Minibinder variants against a cyclic nucleotide-binding domain-containing protein

The target was a cyclic nucleotide-binding domain-containing protein.

Target sequence: MADSISLADKLATFGDYWSPRTITTFNDCDVMVVKVKGEFTWHKHDDTDDFFLVLKGHLDIEMRDRTVTLGPGELYVVPKGVEHRPVAREEVHLMLIEPTGTPNTGDTATAAARKLA

Starting binder sequence: GVSEEQIRELVREAYRQARREFERIARKYGLSEGQARRLLRELLYDIAWQLIKRTAREHGVSVEELSPRVFAELQKEYGIRVI

In silico complex, binder last:
């Protein structure tokens, strides 16, 4: 049985951008944290919604006809099929929730990663 | 800068290396399907960042300019959801 999870502690363990780390699972979803900086490309997800919760900094989520700006403690869900582009003009910390990966990707033991933490 | 073809080559190399490391580790450990998926993804991110840092240095560009392009290609080409 696991203890509570500190998002800040997990975020302190890495500095790389655009590289989400799974911190727990919930039903068939990964709950992740990530640091981002810069402008991503326009994209969409046809089969899943895209969940953004800002923990630090401000994220612009550009869509074709509007932009949503999120600050700390704010969230937004981009509906499936909607084109968007995340823009971080500063380092932004996010929590993401997404369905656990596709069949053609596989994870092996988190033990190798955990032994260094 | 760095061309789109160079980005695609970087991503292909990152994936190839990540698969090799994944398979080496997987032979040592019994893993659930979920554990396997997460390990491959984390190896891929780590290796991609190693290649991003090297490529940025060699071409005189910042990692902040290069990284979102690399991770966007990774997401597009291999279905690895980054954002």
């Amino acid at each position: 049985m696991a203890d509570s999870i500190s998002l800040a502690d997990k975020l302190a363990t890495f500095g790389d951008y655009w590289s989400p780390r799974t911190i727990t699972t919930f039903n068939d979803c990964d709950v992740m944290v990530v640091k981002v900086k810069g402008e991503f490309t326009w994209h969409k997800h046809d089969d899943t919604d895209d969940f953004f919760l800002v923990l630090k900094g401000h994220l612009d989520i550009e869509m074709r006809d509007r932009t949503v700006t999120l600050g700390p403690g704010e969230l937004y869900v981009v509906p499936k099929g909607v084109e968007h582009r995340p823009v971080a003009r500063e380092e932004v910390h996010l929590m993401l929730i997404e369905p656990t990966g596709t069949p053609n990707t596989g994870d092996t033991a988190t033990a190798a990663a955990r032994k260094l933490a | 800068g760095v061309s789109e073809e160079q980005i695609r080559e970087l991503v292909r190399e990152a994936y190839r290396q990540a698969r090799r490391e994944f398979e080496r580790i997987a032979r040592k450990y019994g893993l659930s399907e979920g554990q396997a998926r997460r390990l491959l993804r984390e190896l891929l991110y780590d290796i991609a960042w190693q290649l991003i840092k090297r490529t940025a240095r060699e071409h005189g560009v910042s990692v902040e300019e290069l990284s979102p392009r690399v991770f966007a290609e990774l997401q597009k080409e291999y279905g690895i959801r980054v954002i």

All structures and binding outcomes were computed predictions rather than measurements.

Round 1. W49N replaced a tryptophan in binder helix 2 that lay against target Asp16 and Tyr17 and hydrogen-bonded to Ser19 and the Tyr17 backbone. With this mutation, the binder was predicted to bind more tightly, and it became the parent. Asn49 hydrogen-bonded to target Asp16 and Ser19, and in a shifted pose binder Ser67 took over the Tyr17 backbone bond. A compact polar residue probably suited this loop better.

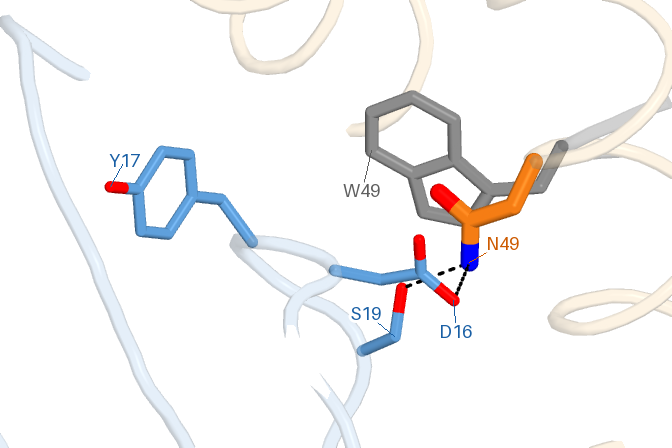
W49N, with the old side chain in gray, the new one in orange, and target Asp16, Tyr17 and Ser19 in blue. Only one of the repeated predictions is pictured each time, with dashes for its possible hydrogen bonds; the text goes by what most predictions agree on, which may be fewer bonds.

Round 2. F22Y/N49M changed Phe22 in helix 1, which touched target Thr110, and Asn49, which bonded to target Asp16 and Ser19. Versus the parent, the variant was predicted to be the weaker binder and was dropped. Tyr22 made no lasting contact. Met49 touched Asp16 without hydrogen bonding, and binder Ser67 lost its bond; these losses may explain the result, although neither mutation was tested alone.

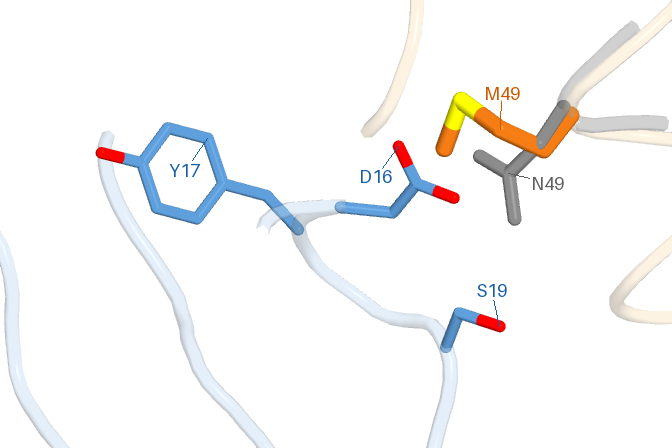
N49M beside target Asp16, Tyr17 and Ser19.

Round 3. Y15F/R19A altered two helix 1 residues with no stable target contact. Predicted binding strength seemed level with the parent, which was retained. Phe15 reached target Ala109 and Ala112, and Ala19 reached Ala113, but these nonpolar contacts apparently added little.

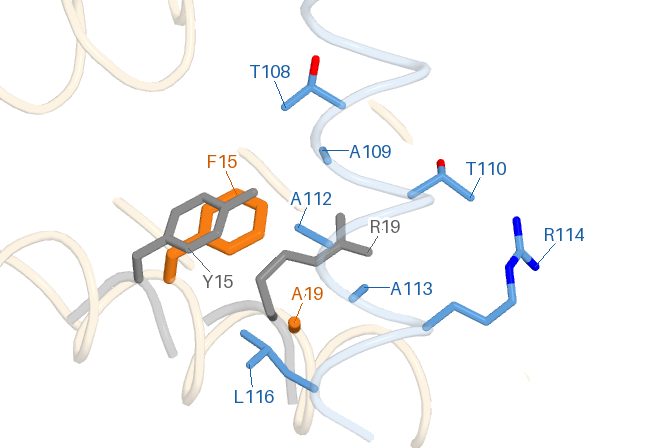
Y15F/R19A near target Ala109, Ala112 and Ala113.

Round 4. E42Q/F71M changed Glu42 in helix 2, which had no consistent partner, and Phe71 in helix 3, which rested on target Trp18. The pair was a predicted upgrade to binding and was carried forward. Gln42 met target Arg21, Met71 stayed on Trp18, and binder Pro68 settled against target Glu39 and Phe40. Flexible methionine may have let helix 3 seat better, but the two mutations were not separated.

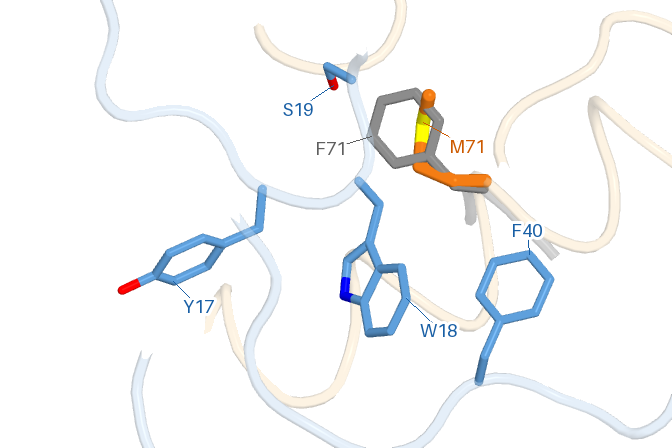
F71M beside target Trp18 and Phe40.

Round 5. Q50R changed a helix 2 glutamine that did not engage the target. With the mutation in place, the binder was expected to bind as before, and the parent was kept. Arg50 also found no partner, which probably left its charge without effect.

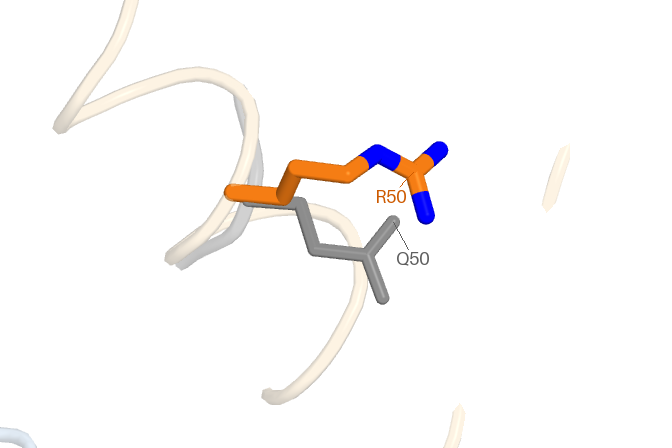
Q50R, with no target residue near enough to draw.

Round 6. L40F enlarged a helix 2 leucine that lacked regular target contact. Versus the parent, the variant was modelled as an equally good binder and was not adopted. Phe40 touched target Thr105, while the pose shifted and binder Ile83 left target Leu96, possibly offsetting any gain.

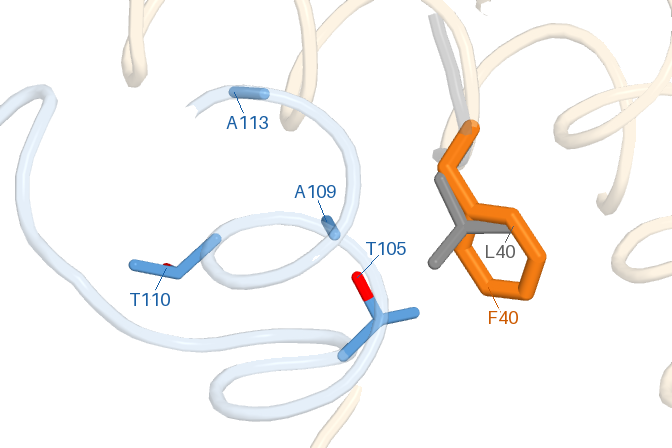
L40F near target Thr105, Ala109, Thr110 and Ala113.

Round 7. P68N/Y78F changed two helix 3 residues: Pro68, seated against target Trp18, Glu39 and Phe40, and Tyr78, which had no persistent contact. Computed binding strength seemed lower than for the parent, which was kept. Asn68 hydrogen-bonded to the Glu39 backbone but left Phe40, and binder Ser67 lost its bond to target Tyr17. Phe78 remained uninvolved, making position 68 the likelier, though unproven, cause.

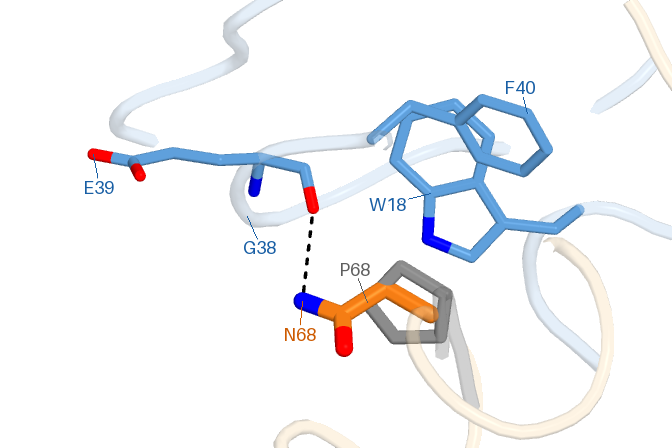
P68N beside target Trp18, Glu39 and Phe40.

Round 8. Q75N shortened a helix 3 glutamine that grazed target Phe40, His43 and His45. It was a predicted downgrade to binding and was discarded. Asn75 held no contact, and a new salt bridge from binder Asp46 to target Arg21 did not compensate. Glutamine's extra reach apparently mattered despite its light touch.

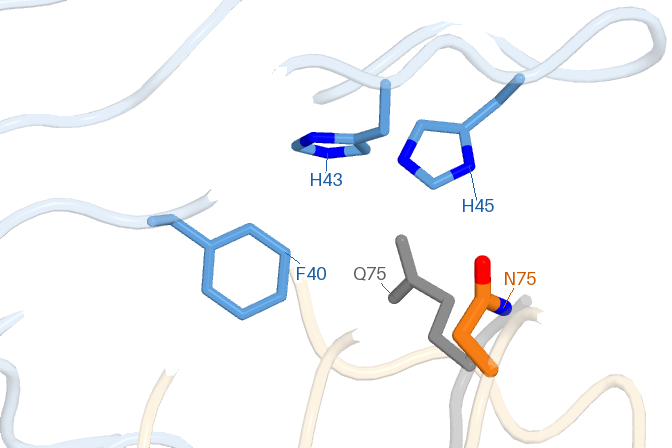
Q75N near target Phe40, His43 and His45.

Round 9. A72L enlarged the helix 3 alanine lying against target Phe40 and Thr41. Once mutated, the binder was predicted to bind far more loosely, and the parent stood. Leu72 touched the same residues, but the pose shifted and binder Glu64 and Ser67 lost their hold on target Tyr17. The added bulk probably kept the helix from sitting close.

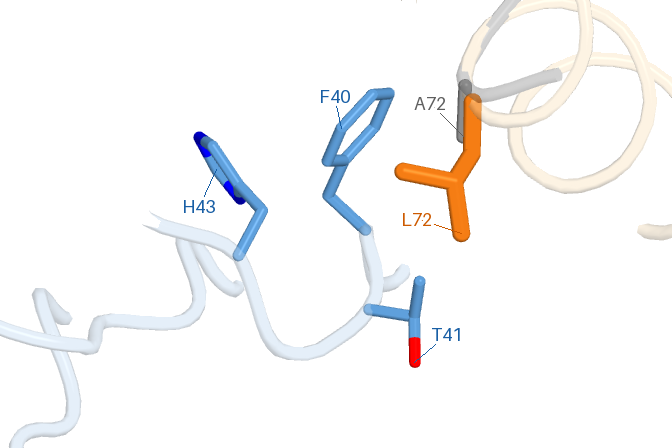
A72L beside target Phe40, Thr41 and His43.

Round 10. N49G/R57E removed the Asn49 side chain, which touched target Asp16 and bonded to Ser19, and reversed the charge of Arg57, a helix 2 residue without a target partner. Versus the parent, the variant was computed to be the weaker binder and was dropped. Neither new residue engaged the target, and the binder's Ser67 bond disappeared. As in round 2, loss of the asparagine was a plausible cause but was not isolated.

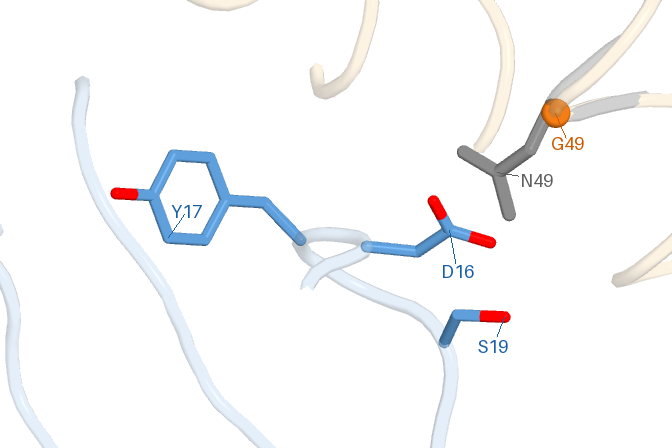
N49G near target Asp16, Tyr17 and Ser19.

Round 11. P68Q replaced only the proline facing target Trp18, Glu39 and Phe40. Predicted binding strength seemed lower than for the parent, so proline stayed. Gln68 kept those neighbors and bonded to the Glu39 backbone, but binder Gln42 and Ser67 parted from target Arg21 and Tyr17, respectively. Proline's compact, rigid ring may have positioned the adjacent Ser67.

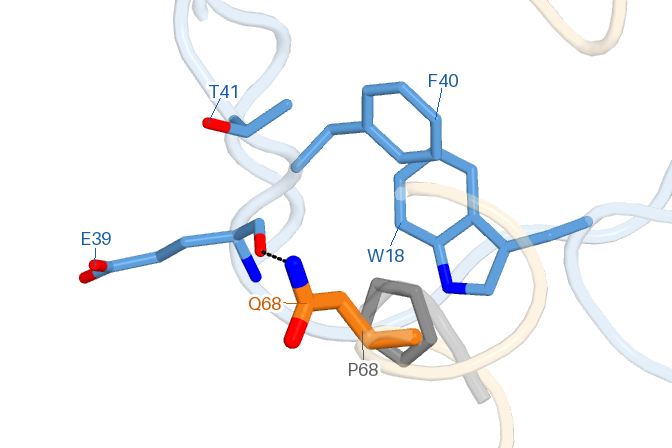
P68Q beside target Trp18, Glu39 and Phe40.

Round 12. F22I replaced a helix 1 phenylalanine that had no stable target contact in this parent. It was predicted to be neutral for binding and was not retained. Ile22 also stayed clear of the target, suggesting that an aromatic ring was dispensable here.

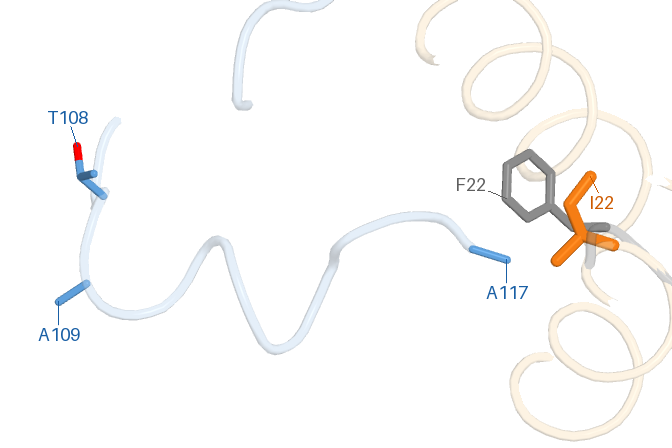
F22I near target Thr108, Ala109 and Ala117.

Round 13. Y15Q/E33H/P68H changed the unengaged Tyr15, the helix 2 residue Glu33, which brushed target Thr102, and Pro68, which met target Trp18, Glu39 and Phe40. With these mutations, the binder was expected to bind far more loosely, and they were rejected. Gln15 bonded to the target Leu116 backbone, and His33 touched target Pro103 and Thr108. His68 bonded to the Glu39 backbone but left Phe40, and the binder's Ser67 bond vanished. This resembled the other proline replacements, although the accompanying mutations may have deepened the loss.

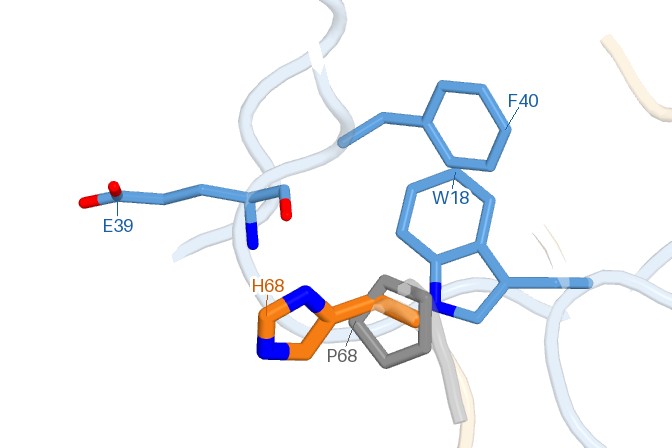
P68H beside target Trp18, Glu39 and Phe40.

Round 14. R19N/E33D/E64R changed the unengaged Arg19, Glu33 at the edge of target Thr102, and Glu64 in helix 3, which contacted target Tyr17 and Lys37. Versus the parent, the variant was modelled as the weaker binder and was set aside. Asn19 touched target Ala113, Asp33 had no partner, and Arg64 brought a positive charge close to Lys37. Repulsion was a likely contributor, though not tested alone.

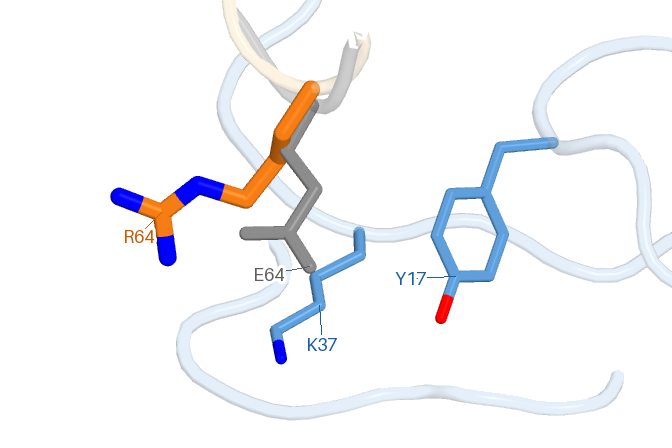
E64R beside target Tyr17 and Lys37.

Round 15. Y15I/A36H/I83A changed Tyr15 and the helix 2 residue Ala36, neither in regular contact, and the terminal Ile83, which nestled among target Phe40, Phe52, Pro86 and Leu96. Computed binding strength seemed lower than for the parent, which was retained. Ile15 and His36 found no partners. Ala83 kept the backbone hydrogen bonds to target His43 and His45 and touched Trp18 and Phe40, but missed Phe52, Pro86 and Leu96, probably leaving this hydrophobic pocket underfilled.

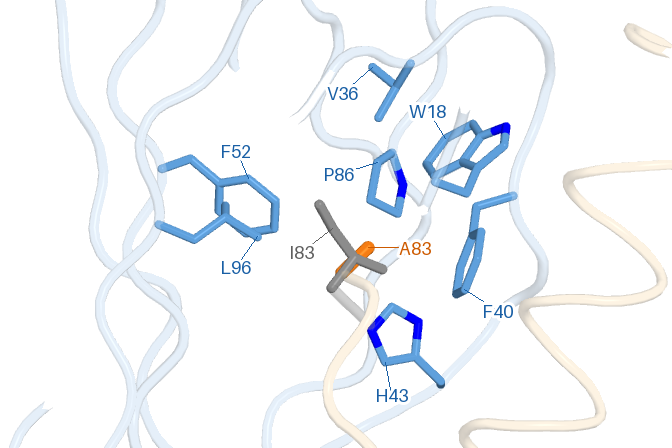
I83A among target Trp18, Phe40, Phe52, Pro86 and Leu96.

Round 16. I80Y/R81Y/V82R altered the binder's terminal loop. Ile80 had no fixed partner, Arg81 formed a salt bridge with target Asp50 and hydrogen bonds to His45, Thr48 and the Asp49 backbone, and Val82 lay against target Trp18 and Phe40. The set was a large predicted downgrade to binding and was discarded. In a shifted pose, Tyr80 touched target Pro103, Tyr81 retained only target Glu98, and Arg82 left the aromatic residues to bond with His45, Thr48 and Glu98. Losing both the salt bridge and the hydrophobic contacts probably outweighed the new bonds.

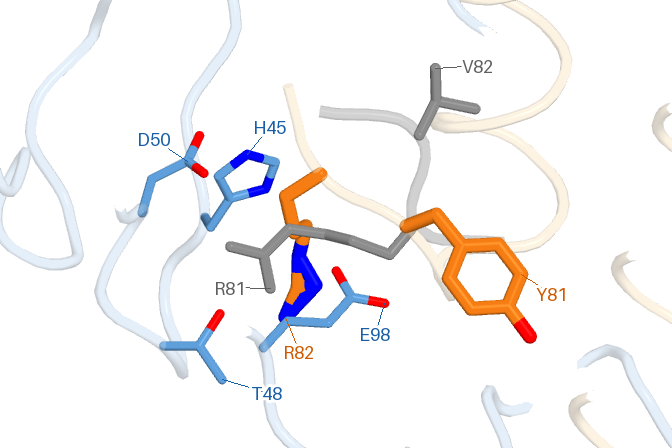
R81Y/V82R near target His45, Thr48, Asp50 and Glu98, with the old binder laid onto the new pose.

Round 17. F22W/L44A/I47V changed residues in helices 1 and 2, none in sustained contact with the target. With these mutations, the binder was predicted to bind more tightly, and it became the parent. The new residues did not engage the target either, so the contacts did not explain the gain. Altered packing within the binder was one possibility.

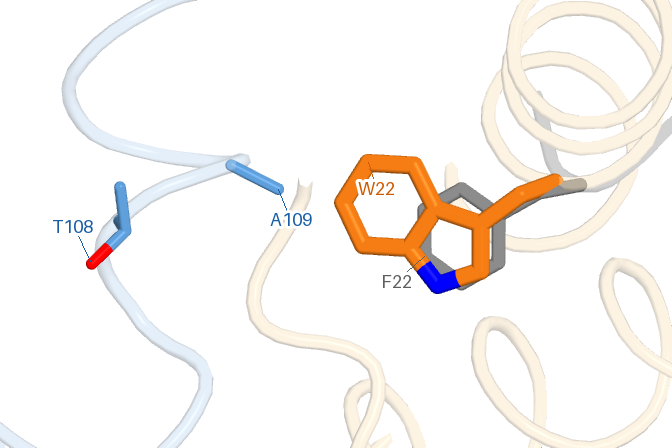
F22W near target Thr108 and Ala109.

Round 18. A72E put a charged residue in place of the alanine facing target Phe40 and Thr41. Versus the parent, the variant was predicted to be a far weaker binder and was dropped. Glu72 touched the same residues and gained no polar bond. Since nonpolar leucine had fared similarly, size was probably the shared problem.

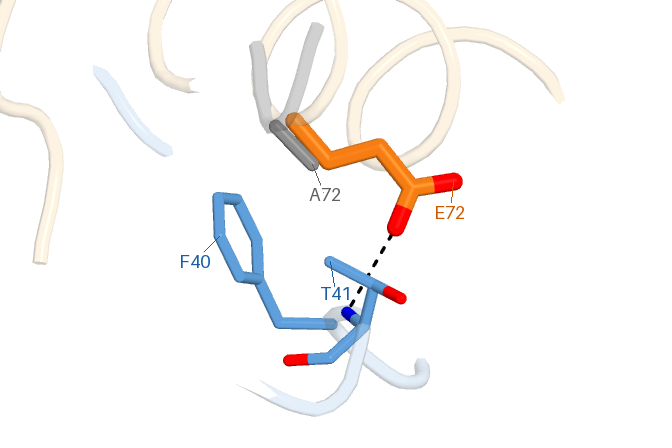
A72E beside target Phe40 and Thr41.

Round 19. Q50R was applied to the current parent, where Gln50 still lacked a target partner. Predicted binding strength seemed level with the parent, which was kept. Binder Asn49 gained a hydrogen bond to target Asp16, but Arg50 again made no lasting contact, suggesting a position outside the interface.

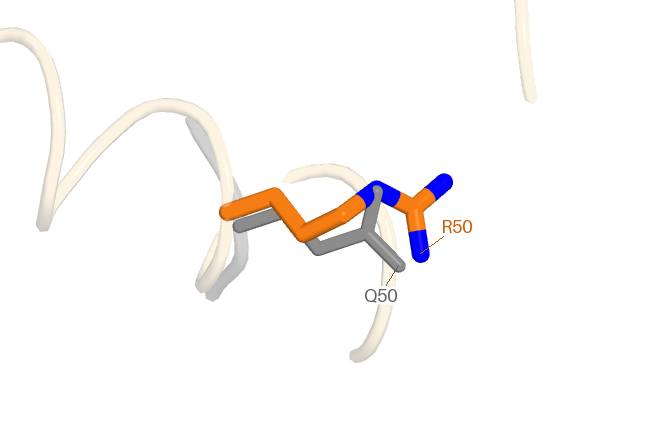
Q50R, with no target residue close enough to show.

The best design carried F22W/E42Q/L44A/I47V/W49N/F71M, from rounds 1, 4 and 17. It ranked far above the starting binder in predicted binding, and its interface was modelled with confidence.

Final binder sequence: GVSEEQIRELVREAYRQARREWERIARKYGLSEGQARRLLRQLAYDVANQLIKRTAREHGVSVEELSPRVMAELQKEYGIRVI

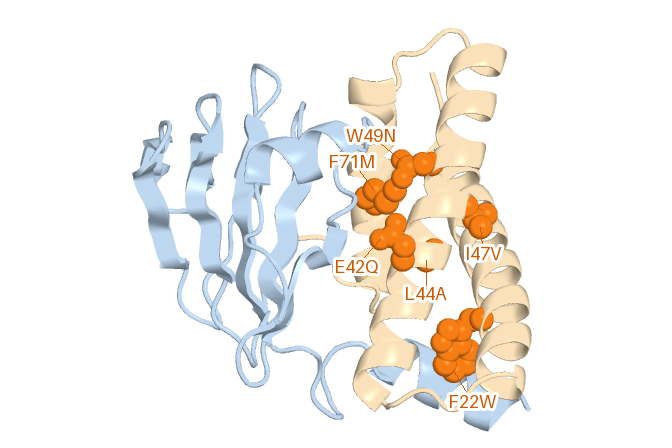
The final complex, with the target in pale blue, the binder in pale orange and side chains differing from the start as orange spheres.

The predictions favored a binder that covered target Trp18 and Phe40 with closely fitting nonpolar residues: rigid Pro68, Met71, small Ala72, Val82, and an Ile83 large enough to reach target Phe52 and Pro86 while its backbone bonded to His43 and His45. Binder Tyr45 covered target Ser19 and Pro20. Arginines matched the acidic surface, with binder Arg38 and Arg41 pairing with target Asp30, Arg41 and Arg81 with target Glu98, and Arg81 with target Asp50. Along the target loop from Asp16 to Ser19, the favored arrangement was a short polar Asn49, a salt bridge from Lys53 and a hydrogen bond from Ser67 to the target backbone.

The predictions most clearly disfavored larger residues at binder position 72, replacement of Pro68 and shortening of Gln75. Combined mutations also argued against losing Asn49, placing a positive charge at position 64 beside target Lys37, trimming Ile83 or replacing Arg81 and Val82. Added contacts with the target's C-terminal stretch brought no predicted gain, and new hydrogen bonds did not make up for a disturbed fit around target Trp18 and Phe40.